# Reading a minibinder interface on a CHC2-type zinc finger protein

Our target is the zinc finger CHC2-type domain-containing protein from Desulfobacterales.

Target sequence: MGKLFSSKELYKLRNSIPIHVLIETQLGIPAKISEGVFRFLCPLCNEFQTAVNPRTNLSRCFRCEKNFNTIDMVMICRNTDFVSSVKYLQTILNPRESGHGT

Starting minibinder: MKKKEKRKLSPKEIHLMEDILMDQAGEALKRNPNISLEELLKRADEFFDEYVEENGVELTKEEEREVREFLRKVARWVYEVRKMFLNN

Folding the sequences together gives this model.
């Protein structure tokens, strides 16, 4: 029951951490705001043809034609697998680490 | 032949639909850079209608309006951001 991440937990991790905040504070990739749109250097192709949609918290590289949610961004930028990337985001969202829960 | 399955859209499905529609809108713009916003919005509606029919989803009128409007905003966003790249 608790070995895999639930759909509700994954949905929360995709939507509770704004991608632009993740990029600016955690991932360290170049970024800028252009005409009210948050743009970042695509970690796959090194092109700035990217955008974050803050209403859906999903980003896209228009050169690669690939979409990135928060988990995707961590996997690519930190070169970590899905499980490790989810745990990384869980720590950001809930930094409380005590001996009681684990 | 056709089976009716009454179920609601989950948040996971809505994210899947967003992903698919972004890819479809991006491909449409790649194939026809002169495609109109109106045509992309029409395709977003068609995608939604096809998804609901093929998956046997039952929605209230309010749920249908909300999801349809959400998907239209996704398509519009793809169109508008691409336009920004041409103006930069």
């Amino acid at each position: 029951m608790g070995k895999l991440f639930s759909s509700k937990e994954l949905y929360k991790l995709r939507n509770s951490i704004p991608i632009h905040v993740l990029i600016e504070t955690q991932l360290g990739i170049p970024a800028k705001i252009s005409e009210g749109v948050f743009r970042f250097l695509c970690p796959l192709c090194n092109e700035f043809q990217t955008a974050v949609n803050p209403r859906t918290n999903l980003s896209r590289c228009f050169r690669c034609e690939k979409n990135f949610n928060t988990i995707d961004m961590v996997m690519i930028c930190r070169n970590t697998d899905f499980v490790s990337s989810v745990k990384y985001l869980q720590t950001i969202l809930n930094p409380r680490e005590s001996g009681h829960g684990t | 032949m056709k089976k009716k399955e009454k179920r609601k859209l989950s948040p996971k499905e809505i994210h899947l639909m967003e992903d698919i529609l972004m890819d479809q809108a991006g491909e449409a713009l790649k194939r026809n850079p002169n495609i109109s916003l109106e045509e992309l919005l029409k395709r977003a509606d068609e995608f939604f209608d096809e998804y609901v029919e093929e998956n046997g989803v039952e929605l209230t009128k309010e749920e249908e309006r909300e999801v349809r409007e959400f998907l239209r905003k996704v398509a519009r966003w793809v169109y508008e951001v691409r336009k920004m790249f041409l103006n930069n």

All the structures and outcomes we discuss are computed predictions, scored at the interface rather than measured.

## Helix 1 and the target's strands

We begin with Asp19→Ala, in helix 1 of the binder, and it scores far below the starting design. Asp19 hydrogen-bonds to target Asn67 through both backbone and side chain. Alanine has no polar side chain to offer, and the variant cannot be placed on the target with confidence. The starting design remains our template, the best design so far, on which each edit is made.

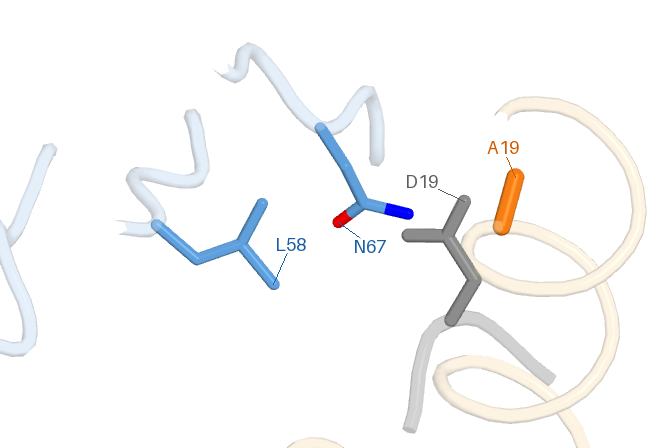
Asp19→Ala is shown with the old side chain in gray, the new one in orange, and target Leu58 and Asn67 in blue. Here and below, any dashes link polar atoms that lie close in one sampled model; the text goes by what most predictions agree on, which may be fewer bonds.

One turn along the helix, Met22→Tyr makes the modelled interaction weaker. Methionine lies against Leu58, Arg60 and Asn67 on the target's strands, while tyrosine yields no reliable arrangement. Perhaps a rigid ring fits poorly where a flexible chain can settle. We keep Met22.

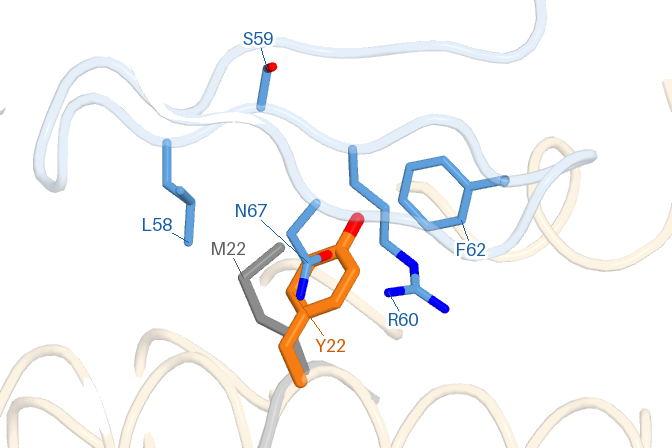
Met22→Tyr is laid onto the earlier design's pose, beside target Leu58, Arg60 and Asn67.

Round three, Asp19→Glu, is superior by the score. Glutamate keeps the charge and reaches one carbon farther, resting against target Leu58 in place of the hydrogen bonds to Asn67. Elsewhere, binder Arg82 engages target Phe62, and binder Lys30 loses its salt bridge to target Glu65. The extra reach may let the binder sit more comfortably. Glu19 enters the template.

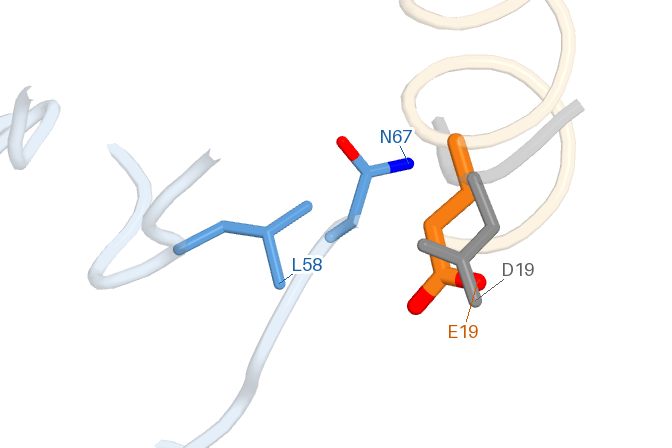
Asp19→Glu appears beside target Leu58 and Asn67.

## Helix 3 around target Phe62

On binder helix 3, Arg82→Gly scores above the template. Arginine leans on target Phe62 and hydrogen-bonds to its backbone, whereas glycine hardly reaches it. Binder Val81 also loses contact with target Ala51, but the salt bridge from binder Lys30 to target Glu65 returns. That recovery may contribute, though the local contacts alone don't explain the gain. We carry Gly82 forward.

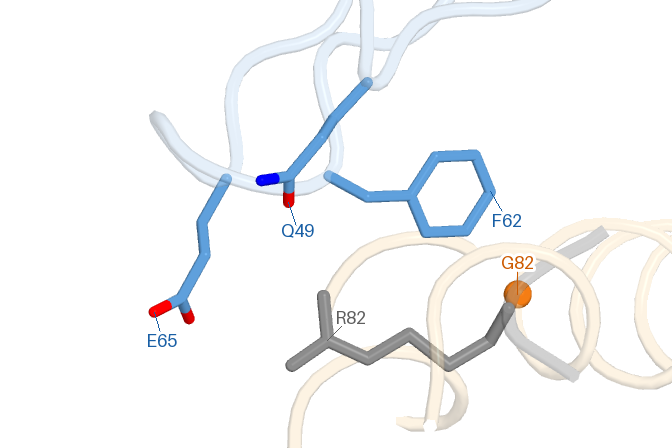
Arg82→Gly is shown with target Gln49, Phe62 and Glu65.

With Trp77→Tyr, on the same helix, the modelled interaction gets much weaker. Tryptophan spreads across target Ala51, Val52, Asn53, Arg60 and Phe62. With tyrosine, the binder's placement becomes uncertain, suggesting that a single ring cannot cover this broad patch.

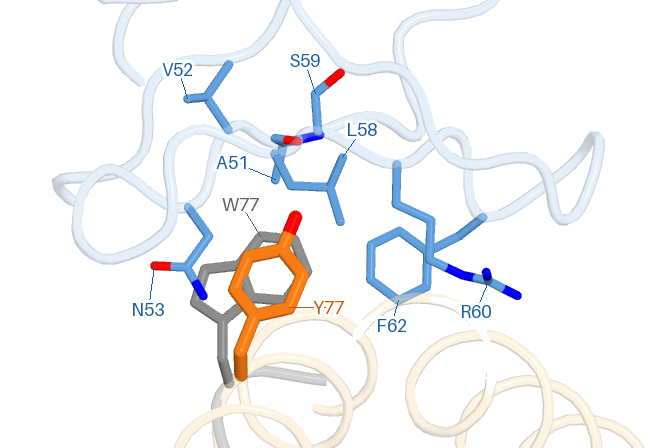
Trp77→Tyr is overlaid on the earlier design's pose, with target Ala51, Val52, Asn53, Arg60 and Phe62.

## Polar contacts along both helices

Round six, Glu19→Tyr, scores about level with the template. In the current template, Glu19 makes a backbone hydrogen bond to target Asn67. Tyrosine keeps it, lies against target Leu58 and Asn67, and hydrogen-bonds to target Asp72, while binder His15 gains a hydrogen bond to target Asn69. Notice that extra contacts need not raise the score. Glu19 stays.

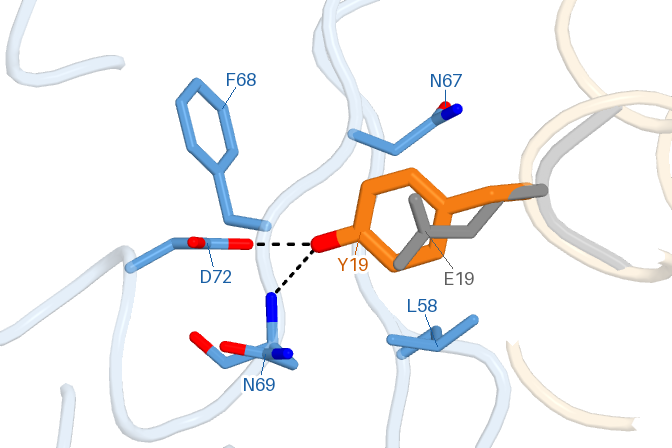
Glu19→Tyr is drawn among target Leu58, Asn67, Asn69 and Asp72.

Over on helix 3, Lys73→Leu leaves the score essentially unchanged. Lysine touches Arg55 in a target loop, bringing like charges close together. Leucine removes the repulsion but also most of the contact, and the two effects may cancel. We retain Lys73.

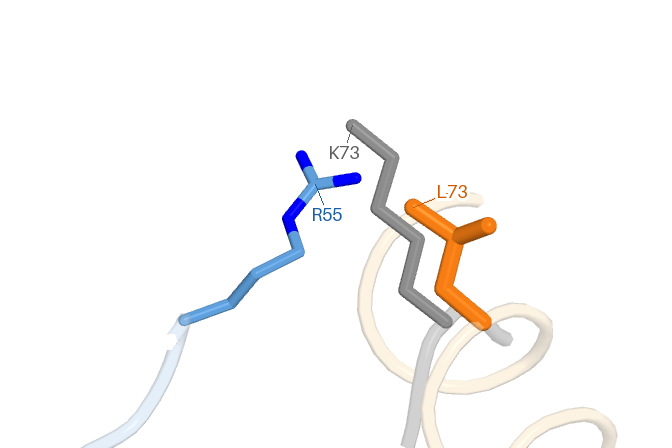
Lys73→Leu is shown next to target Arg55.

Back on helix 1, Asp23→Leu is far inferior by the score. Aspartate forms a salt bridge with target Arg60 and a hydrogen bond with target Asn67. A leucine side chain can make neither, and no dependable complex emerges. This spot seems to need a partner for the arginine's charge.

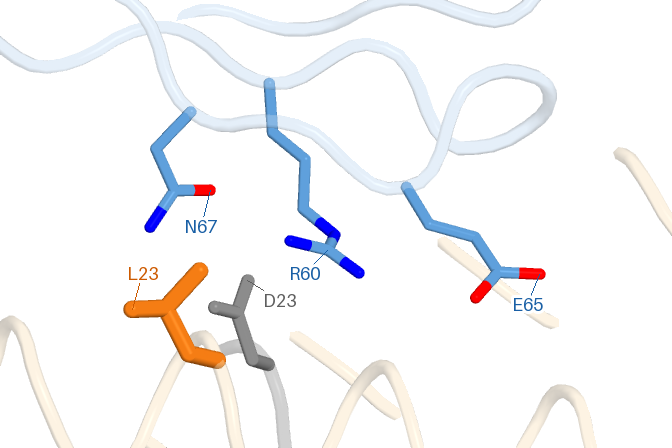
Asp23→Leu appears with target Arg60, Glu65 and Asn67.

## The nonpolar center and its rim

In round nine, Met22→Glu greatly weakens the modelled interaction. Where methionine nestles against target Leu58, Arg60 and Asn67, glutamate leaves the binding geometry unresolved. You might expect an acid to suit the nearby arginine, but the cost of stripping water from a charged group probably outweighs that attraction.

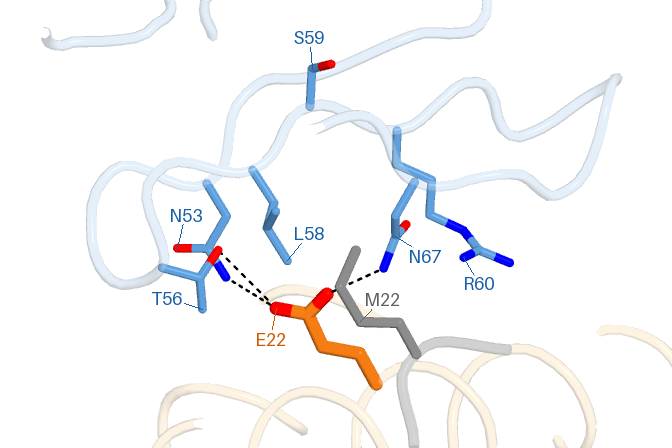
Met22→Glu is shown near target Leu58, Arg60 and Asn67.

Next, Trp77→Ser scores far below the template. Small, polar serine replaces the rings that span target Ala51, Val52, Asn53, Arg60 and Phe62, and the prediction finds no convincing placement. Lost nonpolar surface is the likely reason.

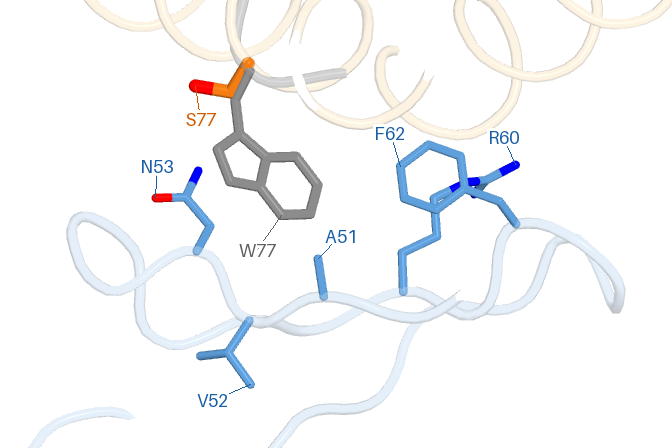
Trp77→Ser is laid onto the earlier design's pose, facing target Ala51, Val52, Asn53, Arg60 and Phe62.

At the same position, Trp77→Phe is far inferior by the score. Phenylalanine is aromatic and hydrophobic, yet it gives no trustworthy fit on the patch that tryptophan covers. Taken with tyrosine and serine, this points to the size and shape of tryptophan's fused rings as what matters. Trp77 stays.

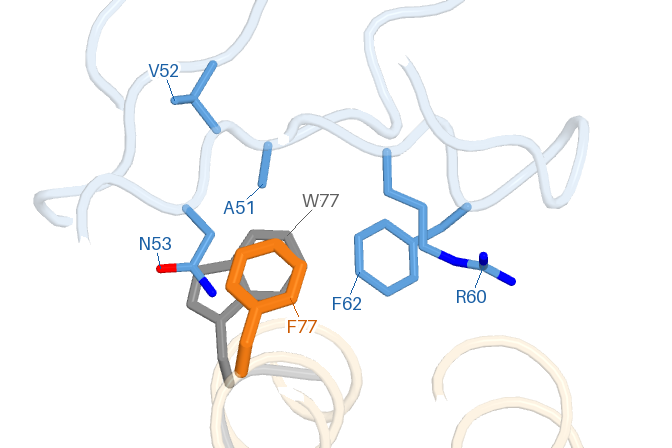
Trp77→Phe is drawn with target Ala51, Val52, Asn53, Arg60 and Phe62.

Toward the end of helix 3, Met84→Lys makes the modelled interaction weaker. Methionine rests against target Glu35 and Val37, and lysine exchanges that packing for a salt bridge to Glu35. Water competes for charged groups, so the ion pair may be worth less than the contact it replaces. The template keeps Met84.

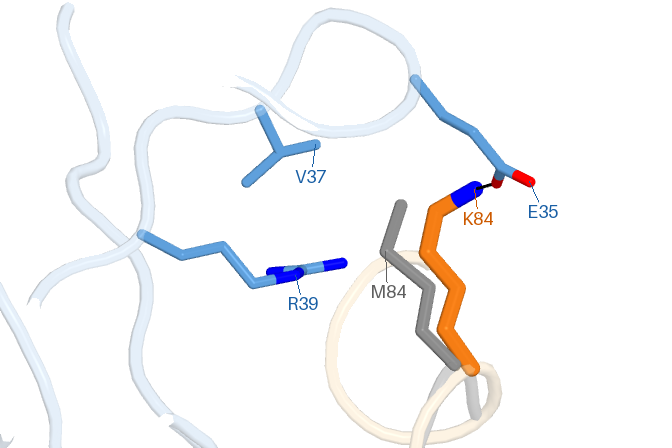
Met84→Lys appears beside target Glu35, Val37 and Arg39.

## The target's Arg55 loop and Arg60 strand

Round thirteen, Phe70→Ala in helix 3, scores above the template. The phenyl ring sits against target Thr56, while alanine only grazes target Arg55. Helix 1 contacts change too: binder Lys12 hydrogen-bonds to target Ser7, binder His15 to the backbone of target Thr56, and binder Glu18 leaves target Leu58 and trades its hydrogen bond to Thr56 for a salt bridge to Arg55. Binder Asp23 loses its hydrogen bond to target Asn67. Removing bulk plausibly lets the loop and binder settle together differently. Ala70 joins the template.

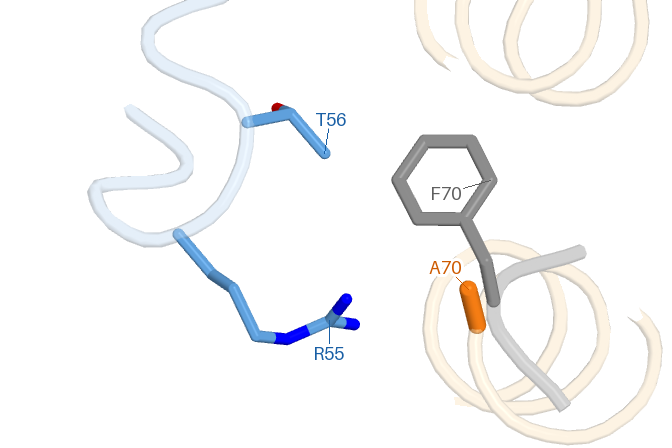
Phe70→Ala is shown beside target Arg55 and Thr56.

Farther along helix 3, Val78→Tyr makes the modelled interaction much weaker. Valine only brushes target Phe62, and with tyrosine the complex is no longer predicted with confidence. There may be too little room for a ring, so a light contact need not mean an empty pocket.

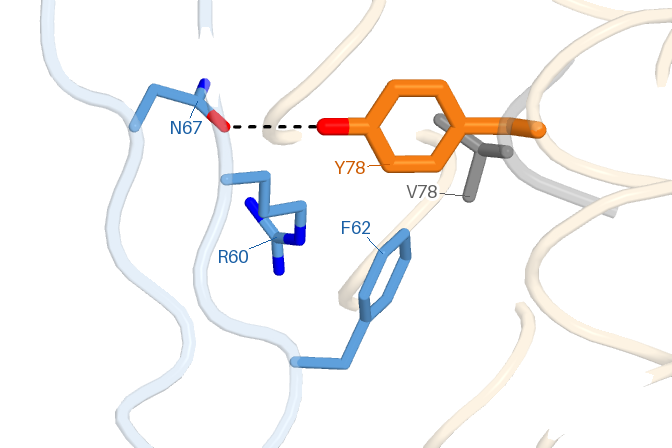
Val78→Tyr is drawn with target Arg60, Phe62 and Asn67.

On helix 1, Gly26→Asp scores far below the template. Glycine scarcely meets target Arg60, whereas aspartate forms a salt bridge with it and touches target Phe62. Binder Asp23 and Lys30 gain hydrogen bonds nearby. Earlier in the helix, however, binder Lys12, His15 and Glu18 lose the polar links that came with Ala70. A side chain here may push the helix out of position, and we keep Gly26.

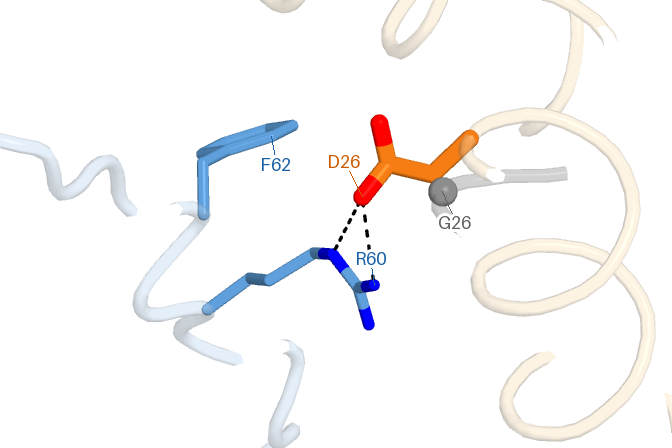
Gly26→Asp appears with target Arg60 and Phe62.

Round sixteen, Lys73→Asp, makes no appreciable difference to the score. Like lysine, aspartate touches target Arg55, and it adds a salt bridge. Since positive, neutral and negative side chains all fare alike here, this position appears to contribute little. Lys73 remains.

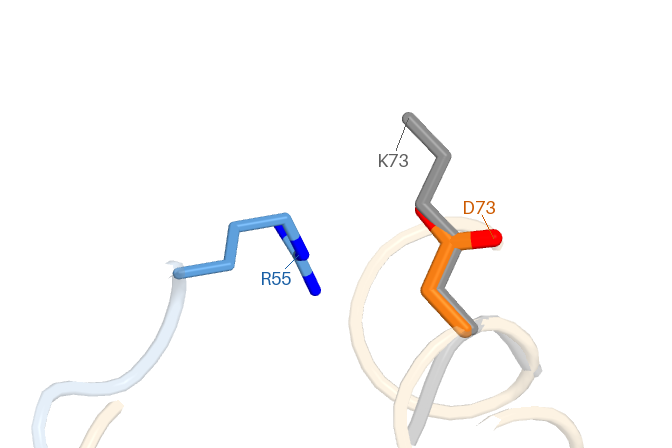
Lys73→Asp is shown alongside target Arg55.

With Glu18→Ala, in helix 1, the design is far inferior by the score. Glutamate pairs with target Arg55 and lies against target Thr56, while alanine leaves the binder without a well-defined position. Glu18 probably anchors this loop, so the value of a salt bridge to Arg55 seems to depend on which position supplies it.

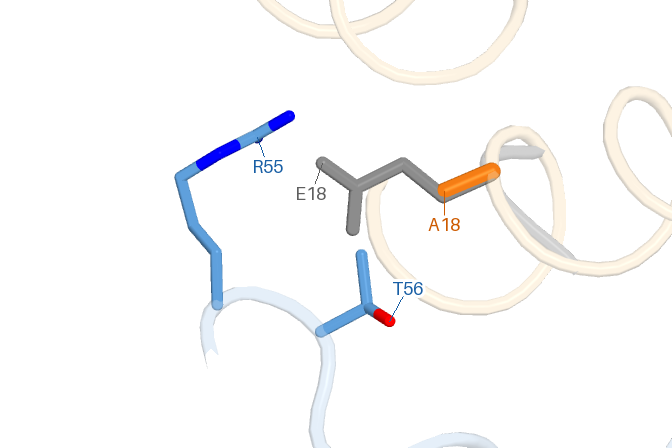
Glu18→Ala is overlaid on the earlier design's pose, near target Arg55 and Thr56.

## Helix 1, from the target's N-terminal helix to its strands

Near the start of helix 1, Lys12→Leu makes the modelled interaction stronger. Lysine touches and hydrogen-bonds to target Ser7. Leucine lies along target Ser7, Leu10, Tyr11 and Arg14, a helical surface whose nonpolar parts likely suit it better. Binder His15 and Glu19 gain a hydrogen bond and a salt bridge, respectively, to target Arg14, and Glu19 also bonds to target Asn69. His15 gives up its bond to target Asn15, and binder Glu18 its contact with target Thr56. We carry Leu12 forward.

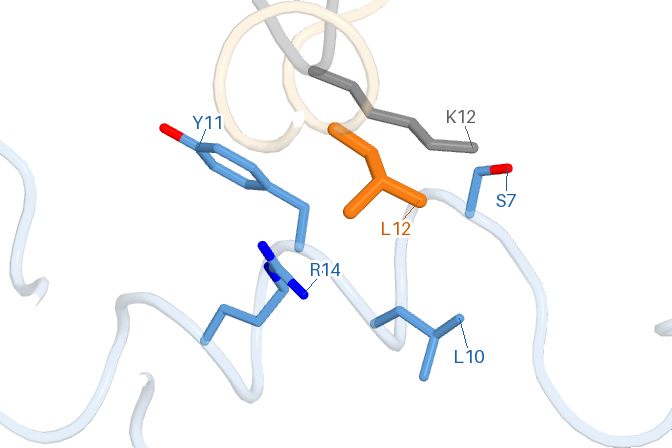
Lys12→Leu is drawn against target Ser7, Leu10, Tyr11 and Arg14.

In the middle of that binder helix, Met22→Asp scores far below the template. Methionine's packing across target Leu58, Arg60 and Asn67 gives way to hydrogen bonds with target Asn53, Thr56 and Asn67, and contact with Thr56 and Leu58. Although neighbors gain contacts too, binder Pro11 comes away from target Tyr11, and binder Leu12 from target Ser7 and Leu10. As with glutamate, an acid seems a poor substitute for nonpolar packing here. Met22 stays.

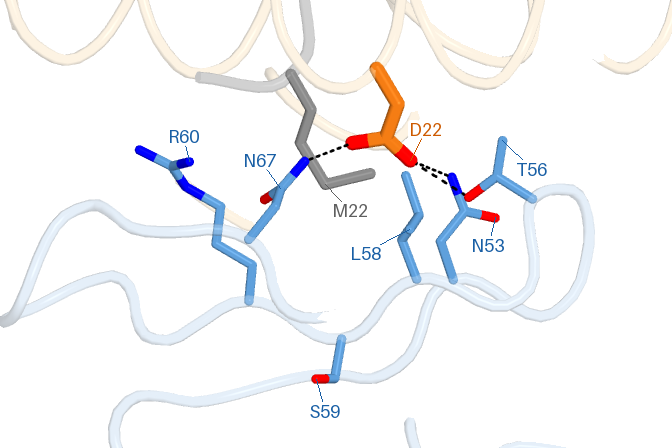
Met22→Asp is shown among target Asn53, Thr56, Leu58, Arg60 and Asn67.

## The interface as a whole

The best design of the series combines Lys12→Leu, Asp19→Glu, Phe70→Ala and Arg82→Gly. It scores far above the start, and its interface is predicted with confidence.

Its sequence: MKKKEKRKLSPLEIHLMEEILMDQAGEALKRNPNISLEELLKRADEFFDEYVEENGVELTKEEEREVREALRKVARWVYEVGKMFLNN

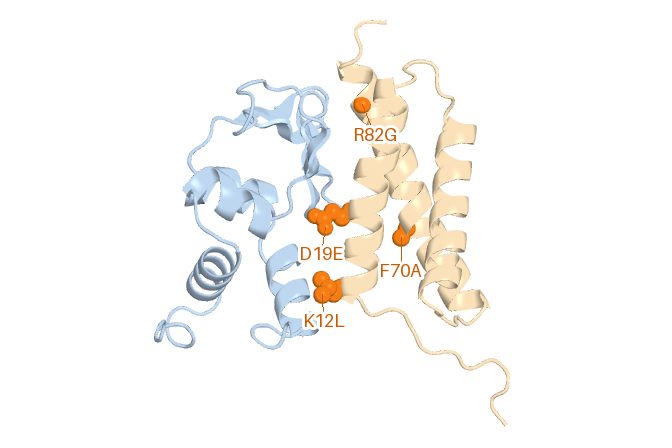
The whole final complex shows the target in pale blue and the binder in pale orange, with side chains that differ from the start as orange spheres.

So what does this target want from a binder? At the center, the predictions favor tryptophan at binder position 77 and flexible, nonpolar methionine at 22, both against the strands around target Arg60. Toward the edges, they favor leucine at 12 along the target's N-terminal helix, and methionine over lysine at 84. Binder Val81 and Phe85 also cover target Phe62, though neither is varied here.

On helix 1, the predictions favor acids at particular places: Glu18 facing target Arg55, Asp23 facing target Arg60, and Glu19 reaching target Arg14. Tyrosine scores about as well at 19 in an earlier template, so length and a polar tip may matter more there than charge. Position 73 tolerates every charge tried.

Small residues are favored at binder positions 26, 70 and 82, and valine over tyrosine at 78. The changes to avoid, by these predictions, are shrinking Trp77, putting an acid or tyrosine at 22, stripping the polar groups from 18, 19 or 23, and adding a salt bridge at the expense of the existing fit.